Engineer: The target is a resolvase HTH domain-containing protein from an Acidobacteriota bacterium, possibly just one domain of it.

Its sequence is: MGAMATMYGTEIKHRAPRGSVTREKVAELLAQGKTANQIATALGCTTPPVYSRLKEIRVNPIVAPLTLDSIAAQKRQLEEQQQRLHEQLKQLAANEERLLEAKRLKLNPITFKNVPGVFVSQDGQGMSFRLEDFAELITKGGEYLASRQERVQ

Our 93-residue minibinder starts as: MSFKEEVDKEYKELGIPPPKGGKSLEDIAKELLKTLKEKEKKASKNKKKKEKYEMVILVMKNFIRTIGFYDSLKEAESSFITALKIIKLILKN

Backbone model:
């Protein structure tokens, strides 16, 4: 704690008031891959002001200095995000196809005591029809819809 | 929701009194068929309404004819609920 320690002790930490720990300085050191502790050591301060600036950068990112390394790093990050989003879209498309297949109207042939039939189902709900009755229903339904269409026109 | 609760819901939406307890599924279906045939007769002067009742009568006739296709009572009950929903959809459109 003598005069020699005071001279050298003034070099970094007690000369870094809150205003001197800027977003630009923190962002520059962050771009070098330094941790918050390493940034605090490099700036001669404690870690709370560094965490405050990192939070500010996270909310409002500073445009990093344009270097070939910083451009390459940003491109790699965006390419990784693009690949993750692409994979998510593929998973969603696969899930959508599975759900649409389950929602598709299904006709499964059945036979009961030598009577031909069809099981008509959708969304896990269905009923069996004798094939003769199903054909009649389709015919009547078609006639109804055709007459309904003509009246609307 | 139980089978009875689903039937009561569908019957309410169809505007008919729910079936009394203690009847077989086949008897419930036959009673509904009779009710639908009565409503068809009352609709005889409205061609569009009569055509709808012809379709719903066919759906119920088919259910009665196919009740023996099901491997369990639970499957037959599920099919009956499906038939009620089809009938409701036809009558509303």

Where does it sit?

Analyst: Across the target's strands, around Phe112 and Gly126 to Arg130, and along a helical stretch from Asp133 to Arg151. The binder mainly uses helices 3 and 4. All structures and binding outcomes here are model predictions, with nothing measured experimentally. Residues we discuss above 100 are the target's, and the rest are the binder's. Each step is compared with the template, the best design so far.

Engineer: What do F63L and F69V do in helix 3?

Analyst: Together they are computed to be strongly unfavorable. In the template, Phe63 rests against Met127 and Phe69 against Phe112. The variant has no reliable pose. Smaller side chains may leave these hydrophobic spots poorly covered, though either swap could be responsible.

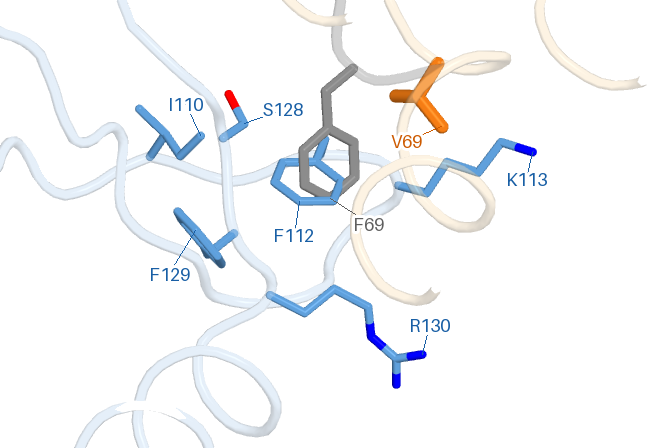
F69V near target Phe112, Phe129 and Arg130, with the old side chain gray, the new one orange and target residues blue. The close-ups each come from a single predicted structure, whose polar contacts are dashed; the description keeps to bonds found in a majority of the models.

Engineer: How about G68E in helix 3 with S79E in helix 4?

Analyst: This pair is computed to be favorable and becomes the template. Position 68 makes no stable contact either way. Ser79 only leaned on Met127, whereas Glu79 also hydrogen-bonds to the side chain and backbone of Ser128. Thr82 gains contact with Met127, while Tyr70 loses its bond to the Ser128 backbone. Glutamate's reach to the strand plausibly helps, but the swaps aren't separated.

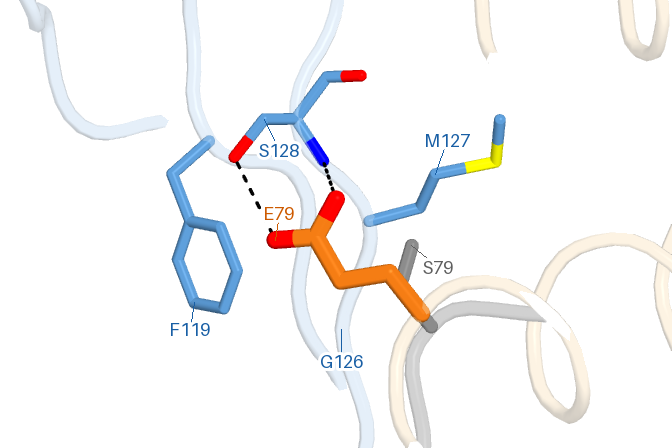
S79E beside target Met127 and Ser128.

Engineer: And L58K alone?

Analyst: That swap is computed to be highly unfavorable. Leu58, in helix 3, nestles against Asp133, Glu136 and Leu137, and with lysine the model cannot place the binder confidently. Despite the acidic neighbors, this spot seems to need nonpolar packing more than a positive charge.

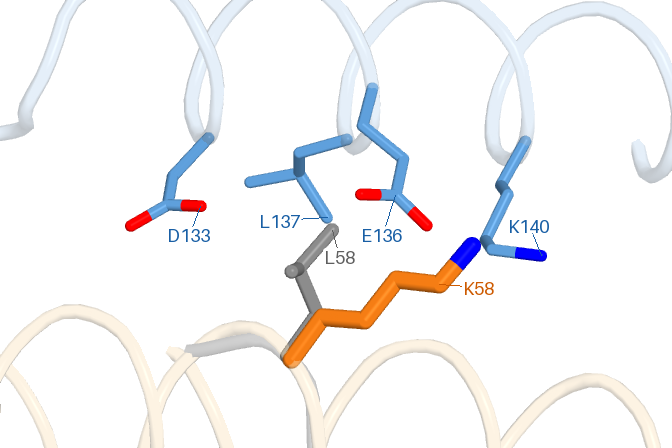
L58K laid onto the template's pose, near target Asp133, Glu136 and Leu137.

Engineer: What happens with K48L and L58Y?

Analyst: The combination is computed to be unfavorable. In helix 3, Lys48 lies against Tyr144 and the like-charged Arg151. Leu48 removes that charge and additionally touches Ser147 and Arg148. Tyr58, however, contacts Glu136 and Lys140, giving up leucine's hold on Asp133 and Leu137. That loss may outweigh gains elsewhere, including a hydrogen bond from Glu51 to Ser147.

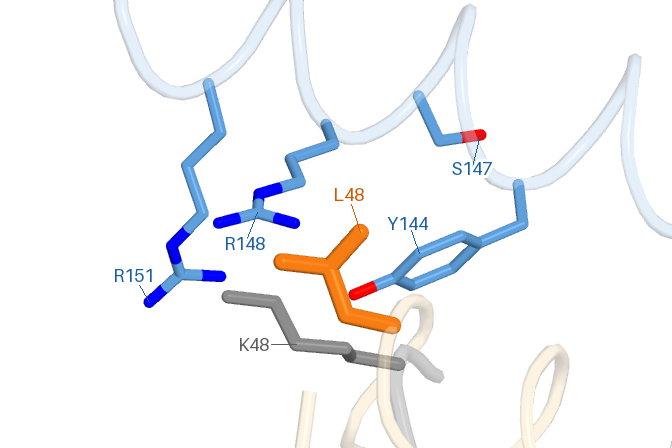
K48L among target Tyr144, Ser147, Arg148 and Arg151.

Engineer: Take K52S with E79D.

Analyst: Their joint effect is computed to be very unfavorable, leaving no dependable pose. In the template, Lys52 of helix 3 lies against Tyr144 and Glu79 bonds to Ser128. Both replacements are shorter, so either might fall short of its partner, even though aspartate keeps the charge.

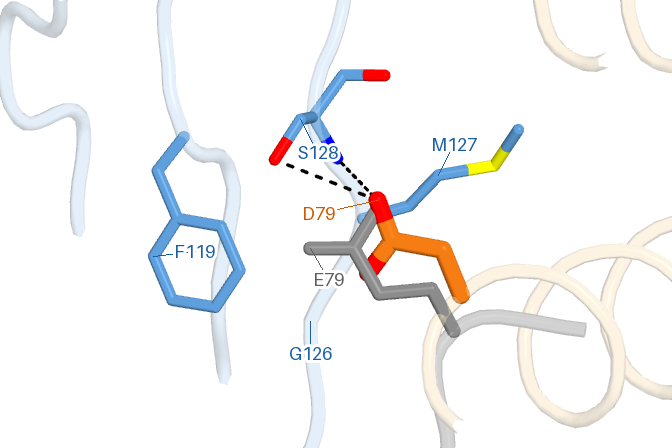
E79D near target Met127 and Ser128.

Engineer: What of E51V plus A83Q?

Analyst: This step is computed to be strongly unfavorable. Glu51 in helix 3 touches Tyr144, and Ala83 in helix 4 touches Met127. The variant's placement is uncertain. Glutamine could crowd a spot that suits alanine, and valine is a poorer helix former than glutamate, but neither explanation is isolated.

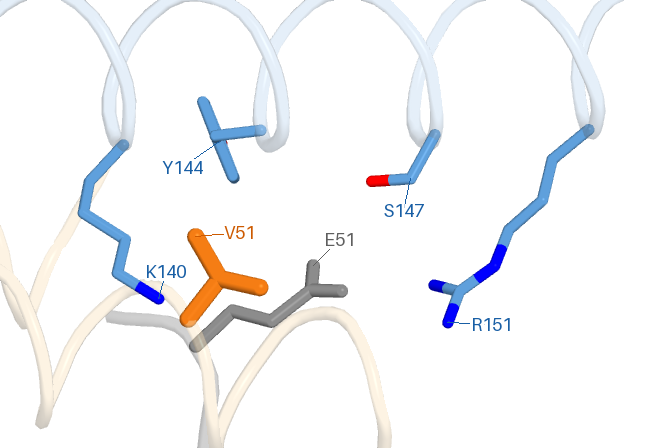
E51V near target Tyr144 and Ser147.

Engineer: Suppose we combine Y70Q, in the loop after helix 3, with E79S.

Analyst: The result is computed to be unfavorable. Tyr70 only grazes Ser128, and Gln70 finds no lasting contact. Returning to Ser79 gives up the hydrogen bonds to Ser128 and most of the contact with Met127. That looks like the greater loss, although both positions change.

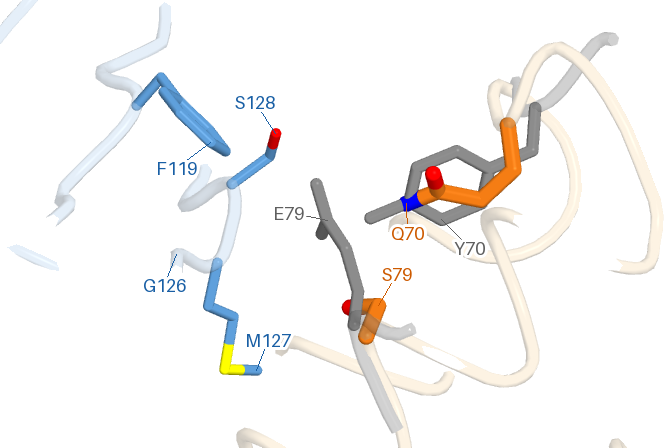
E79S and Y70Q around target Gly126, Met127 and Ser128.

Engineer: And E51Q by itself?

Analyst: It is computed to be favorable, and we carry it forward. Gln51 keeps the packing against Tyr144 and adds a hydrogen bond to Ser147. The amide is about glutamate's size but neutral, and it can donate as well as accept hydrogen bonds, which may suit a position near both that hydroxyl and acidic Glu143.

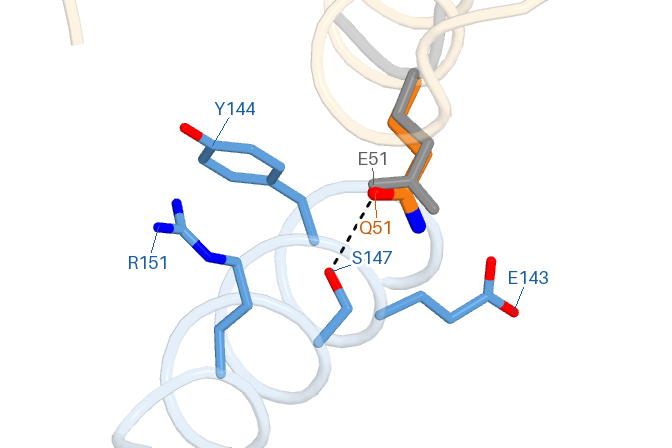
E51Q beside target Glu143, Tyr144 and Ser147.

Engineer: What does F69W do?

Analyst: Tryptophan is computed to be favorable here and joins the template. Phe69 touched Phe112 and Lys113. Trp69 leaves Lys113 and spreads over Ile110, Phe112, Val115, Gly117, Phe129 and Arg130. Glu68 now meets Phe112, while Thr66 loses that contact. The larger ring probably fills this mostly hydrophobic patch better, consistent with the poor showing of the pair containing valine.

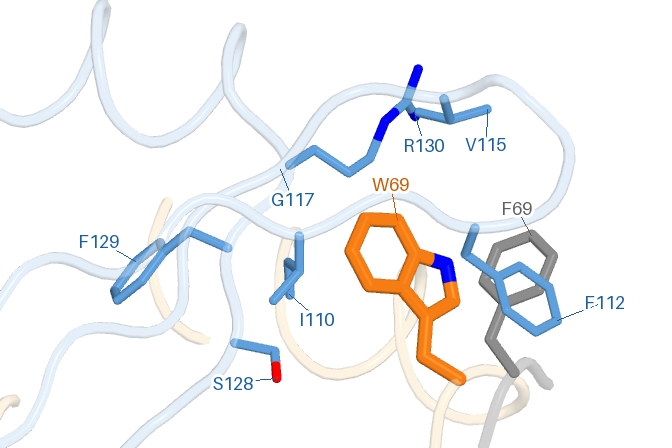
F69W against target Ile110, Phe112, Val115 and Phe129.

Engineer: How do K48A and E54L fare, both in helix 3?

Analyst: They are computed to be roughly neutral, so the template stays. Ala48 only brushes Tyr144 and Arg151, where lysine packed against Tyr144. Leu54 drops glutamate's salt bridge to Lys140 and has no consistent partner. Either those contacts matter little or the swaps offset each other.

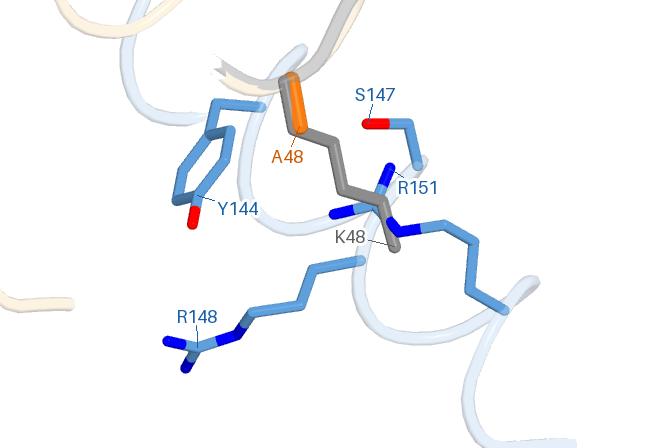
K48A near target Tyr144 and Arg151.

Engineer: What about E54W with E79I?

Analyst: That pairing is computed to be heavily unfavorable, and no trustworthy pose emerges. Tryptophan cannot form Glu54's salt bridge to Lys140, and isoleucine's side chain cannot make Glu79's bonds to Ser128. Since the bridge was just lost with little net effect, I suspect position 79, though tryptophan's bulk may contribute.

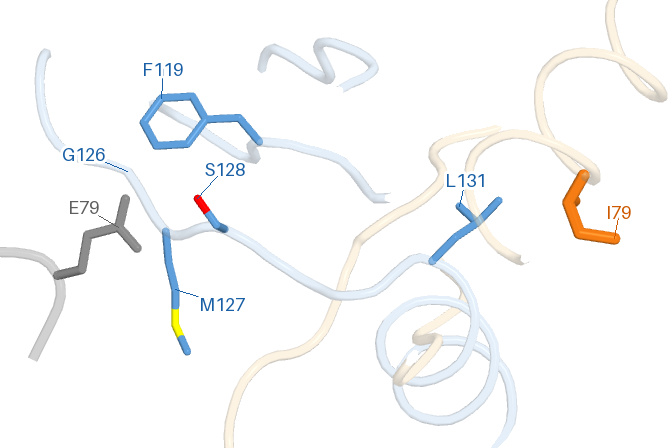
E79I overlaid on the template's pose, near target Met127 and Ser128.

Engineer: And E54I together with R65E?

Analyst: The outcome is computed to be strongly unfavorable. Besides Glu54's bridge to Lys140, this removes Arg65 of helix 3, which forms a salt bridge with Asp133 while lying against like-charged Arg130. The variant has no settled pose. Glutamate might suit Arg130, but it would repel Asp133, a possible cause of the decline.

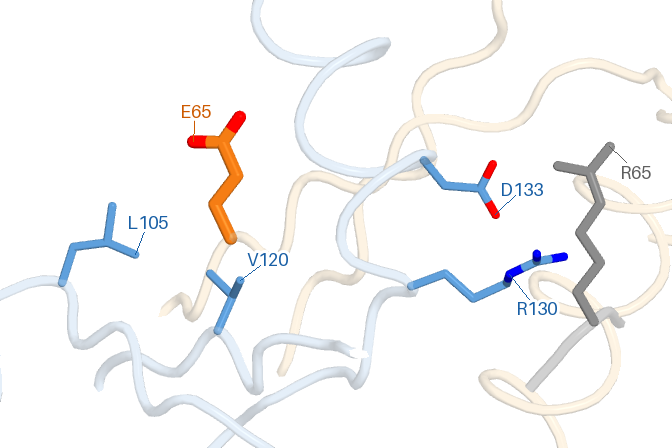
R65E superimposed on the template's pose, near target Arg130 and Asp133.

Engineer: How does M55V with R65L turn out?

Analyst: A large change, computed to be unfavorable. Met55, in helix 3, spans Leu137, Lys140 and Tyr144, a reach that valine probably lacks. Leucine at 65 cannot pair with Asp133. With two swaps and no convincing pose, I can't divide the blame.

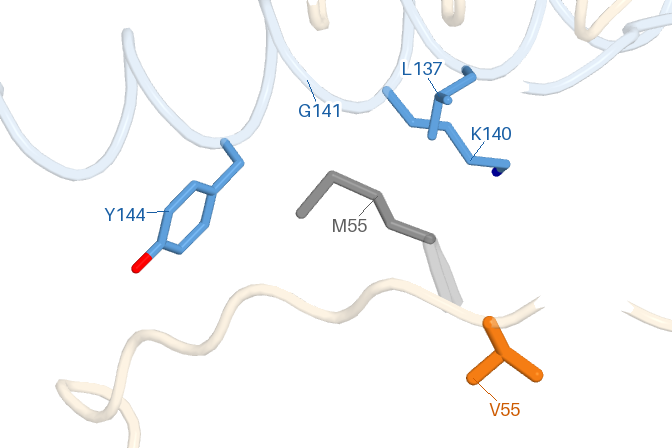
M55V laid onto the template's pose, near target Leu137, Lys140 and Tyr144.

Engineer: What does V59I change?

Analyst: It is computed to be essentially neutral, and the template keeps valine. Both side chains sit in helix 3 against Met127 and Leu137. The extra carbon seems to fit without finding a new partner.

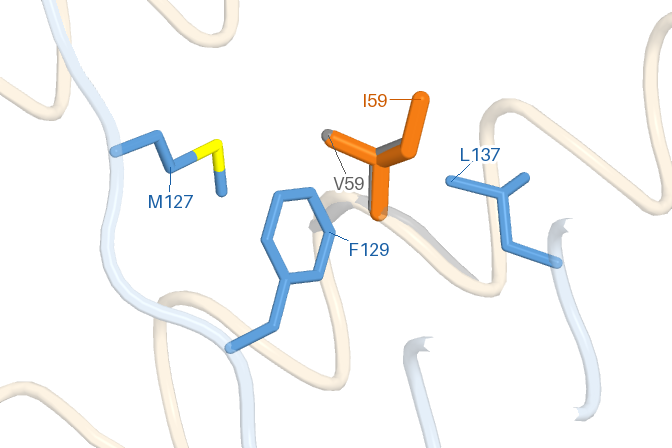
V59I among target Met127, Phe129 and Leu137.

Engineer: Consider K48R and F63N.

Analyst: These are computed to be very unfavorable together, and the pose becomes unreliable. In the template, Lys48 lies against Tyr144, while Phe63 only skims Met127, so lost contacts explain little. Arginine keeps a positive charge near the target's arginines, and asparagine might disturb the binder's own packing, but both are guesses.

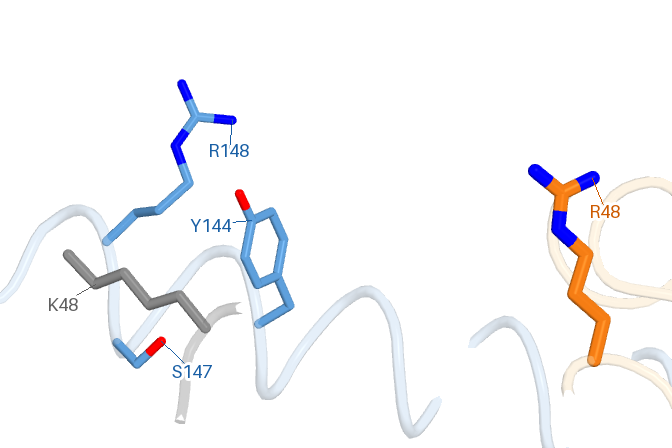
R48 of the K48R swap, overlaid on the template's pose near target Tyr144 and Arg148.

Engineer: And K48E with Y70Q?

Analyst: This step is computed to be favorable and gives a new template. Glu48 retains the packing on Tyr144, hydrogen-bonds to it and forms a salt bridge with Arg151. Gln70 hydrogen-bonds to Ser128, which tyrosine merely touched. Glu54's bridge to Lys140 disappears. Complementing Arg151 makes chemical sense, but either swap may contribute. Y70Q appeared earlier in an unfavorable pair, where Glu79 was absent and it made no such bond.

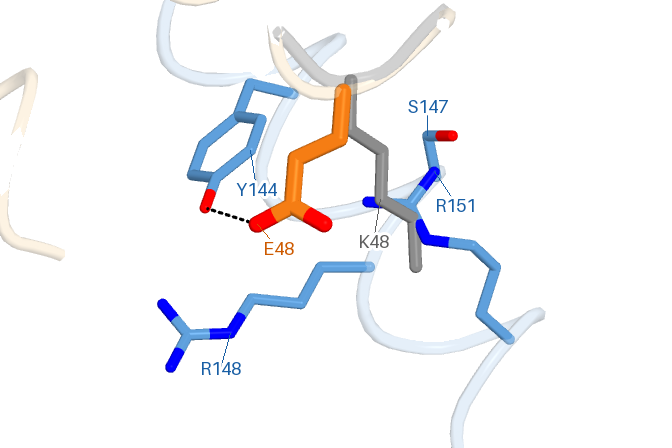
K48E beside target Tyr144, Arg148 and Arg151.

Engineer: Which design comes out best overall?

Analyst: The one carrying K48E, E51Q, G68E, F69W, Y70Q and S79E. It is computed to be far more favorable than the start, with a confidently predicted interface.

Its sequence is: MSFKEEVDKEYKELGIPPPKGGKSLEDIAKELLKTLKEKEKKASKNKEKKQKYEMVILVMKNFIRTIEWQDSLKEAESEFITALKIIKLILKN

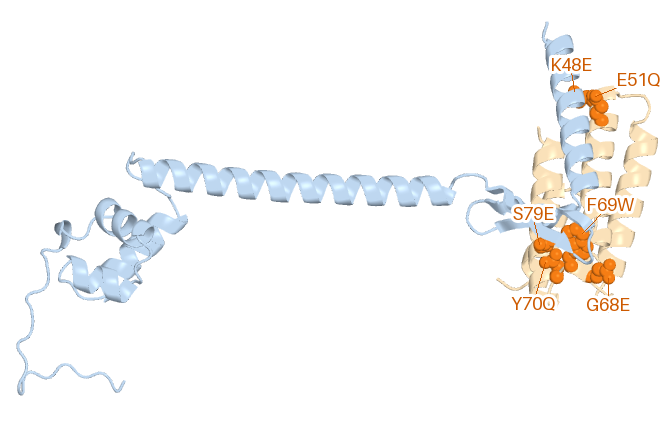
The whole final complex, with the target pale blue, the binder pale orange and side chains that differ from the start as orange spheres.

Engineer: So what does this target want from a binder?

Analyst: The predictions favor a hydrophobic center flanked by well-matched polar groups. On the target's strands, they favor tryptophan at binder position 69 to cover the patch around Phe112 and Phe129, and glutamate at 79 to reach Ser128. Gln70 also bonds to Ser128, and Glu68 pairs with Lys113. Asn62 and Thr82 hydrogen-bond to the strand backbone, though neither is varied.

In the center, they favor leucine at 58 and valine or isoleucine at 59 against Leu137, with Met55 alongside and small Ala83 against Met127. Arg65 supplies a positive partner for Asp133. Around Tyr144, the preferred set is a neutral amide at 51, long Lys52 and an acid at 48 facing Arg151. The salt bridge from position 54 looks dispensable.

The clearest thing to avoid is lysine at 58. The predictions also disfavor tyrosine there, a smaller side chain at 69, shorter or nonpolar ones at 79, and replacing Met55, Phe63 or Arg65, though those warnings all rest on paired swaps.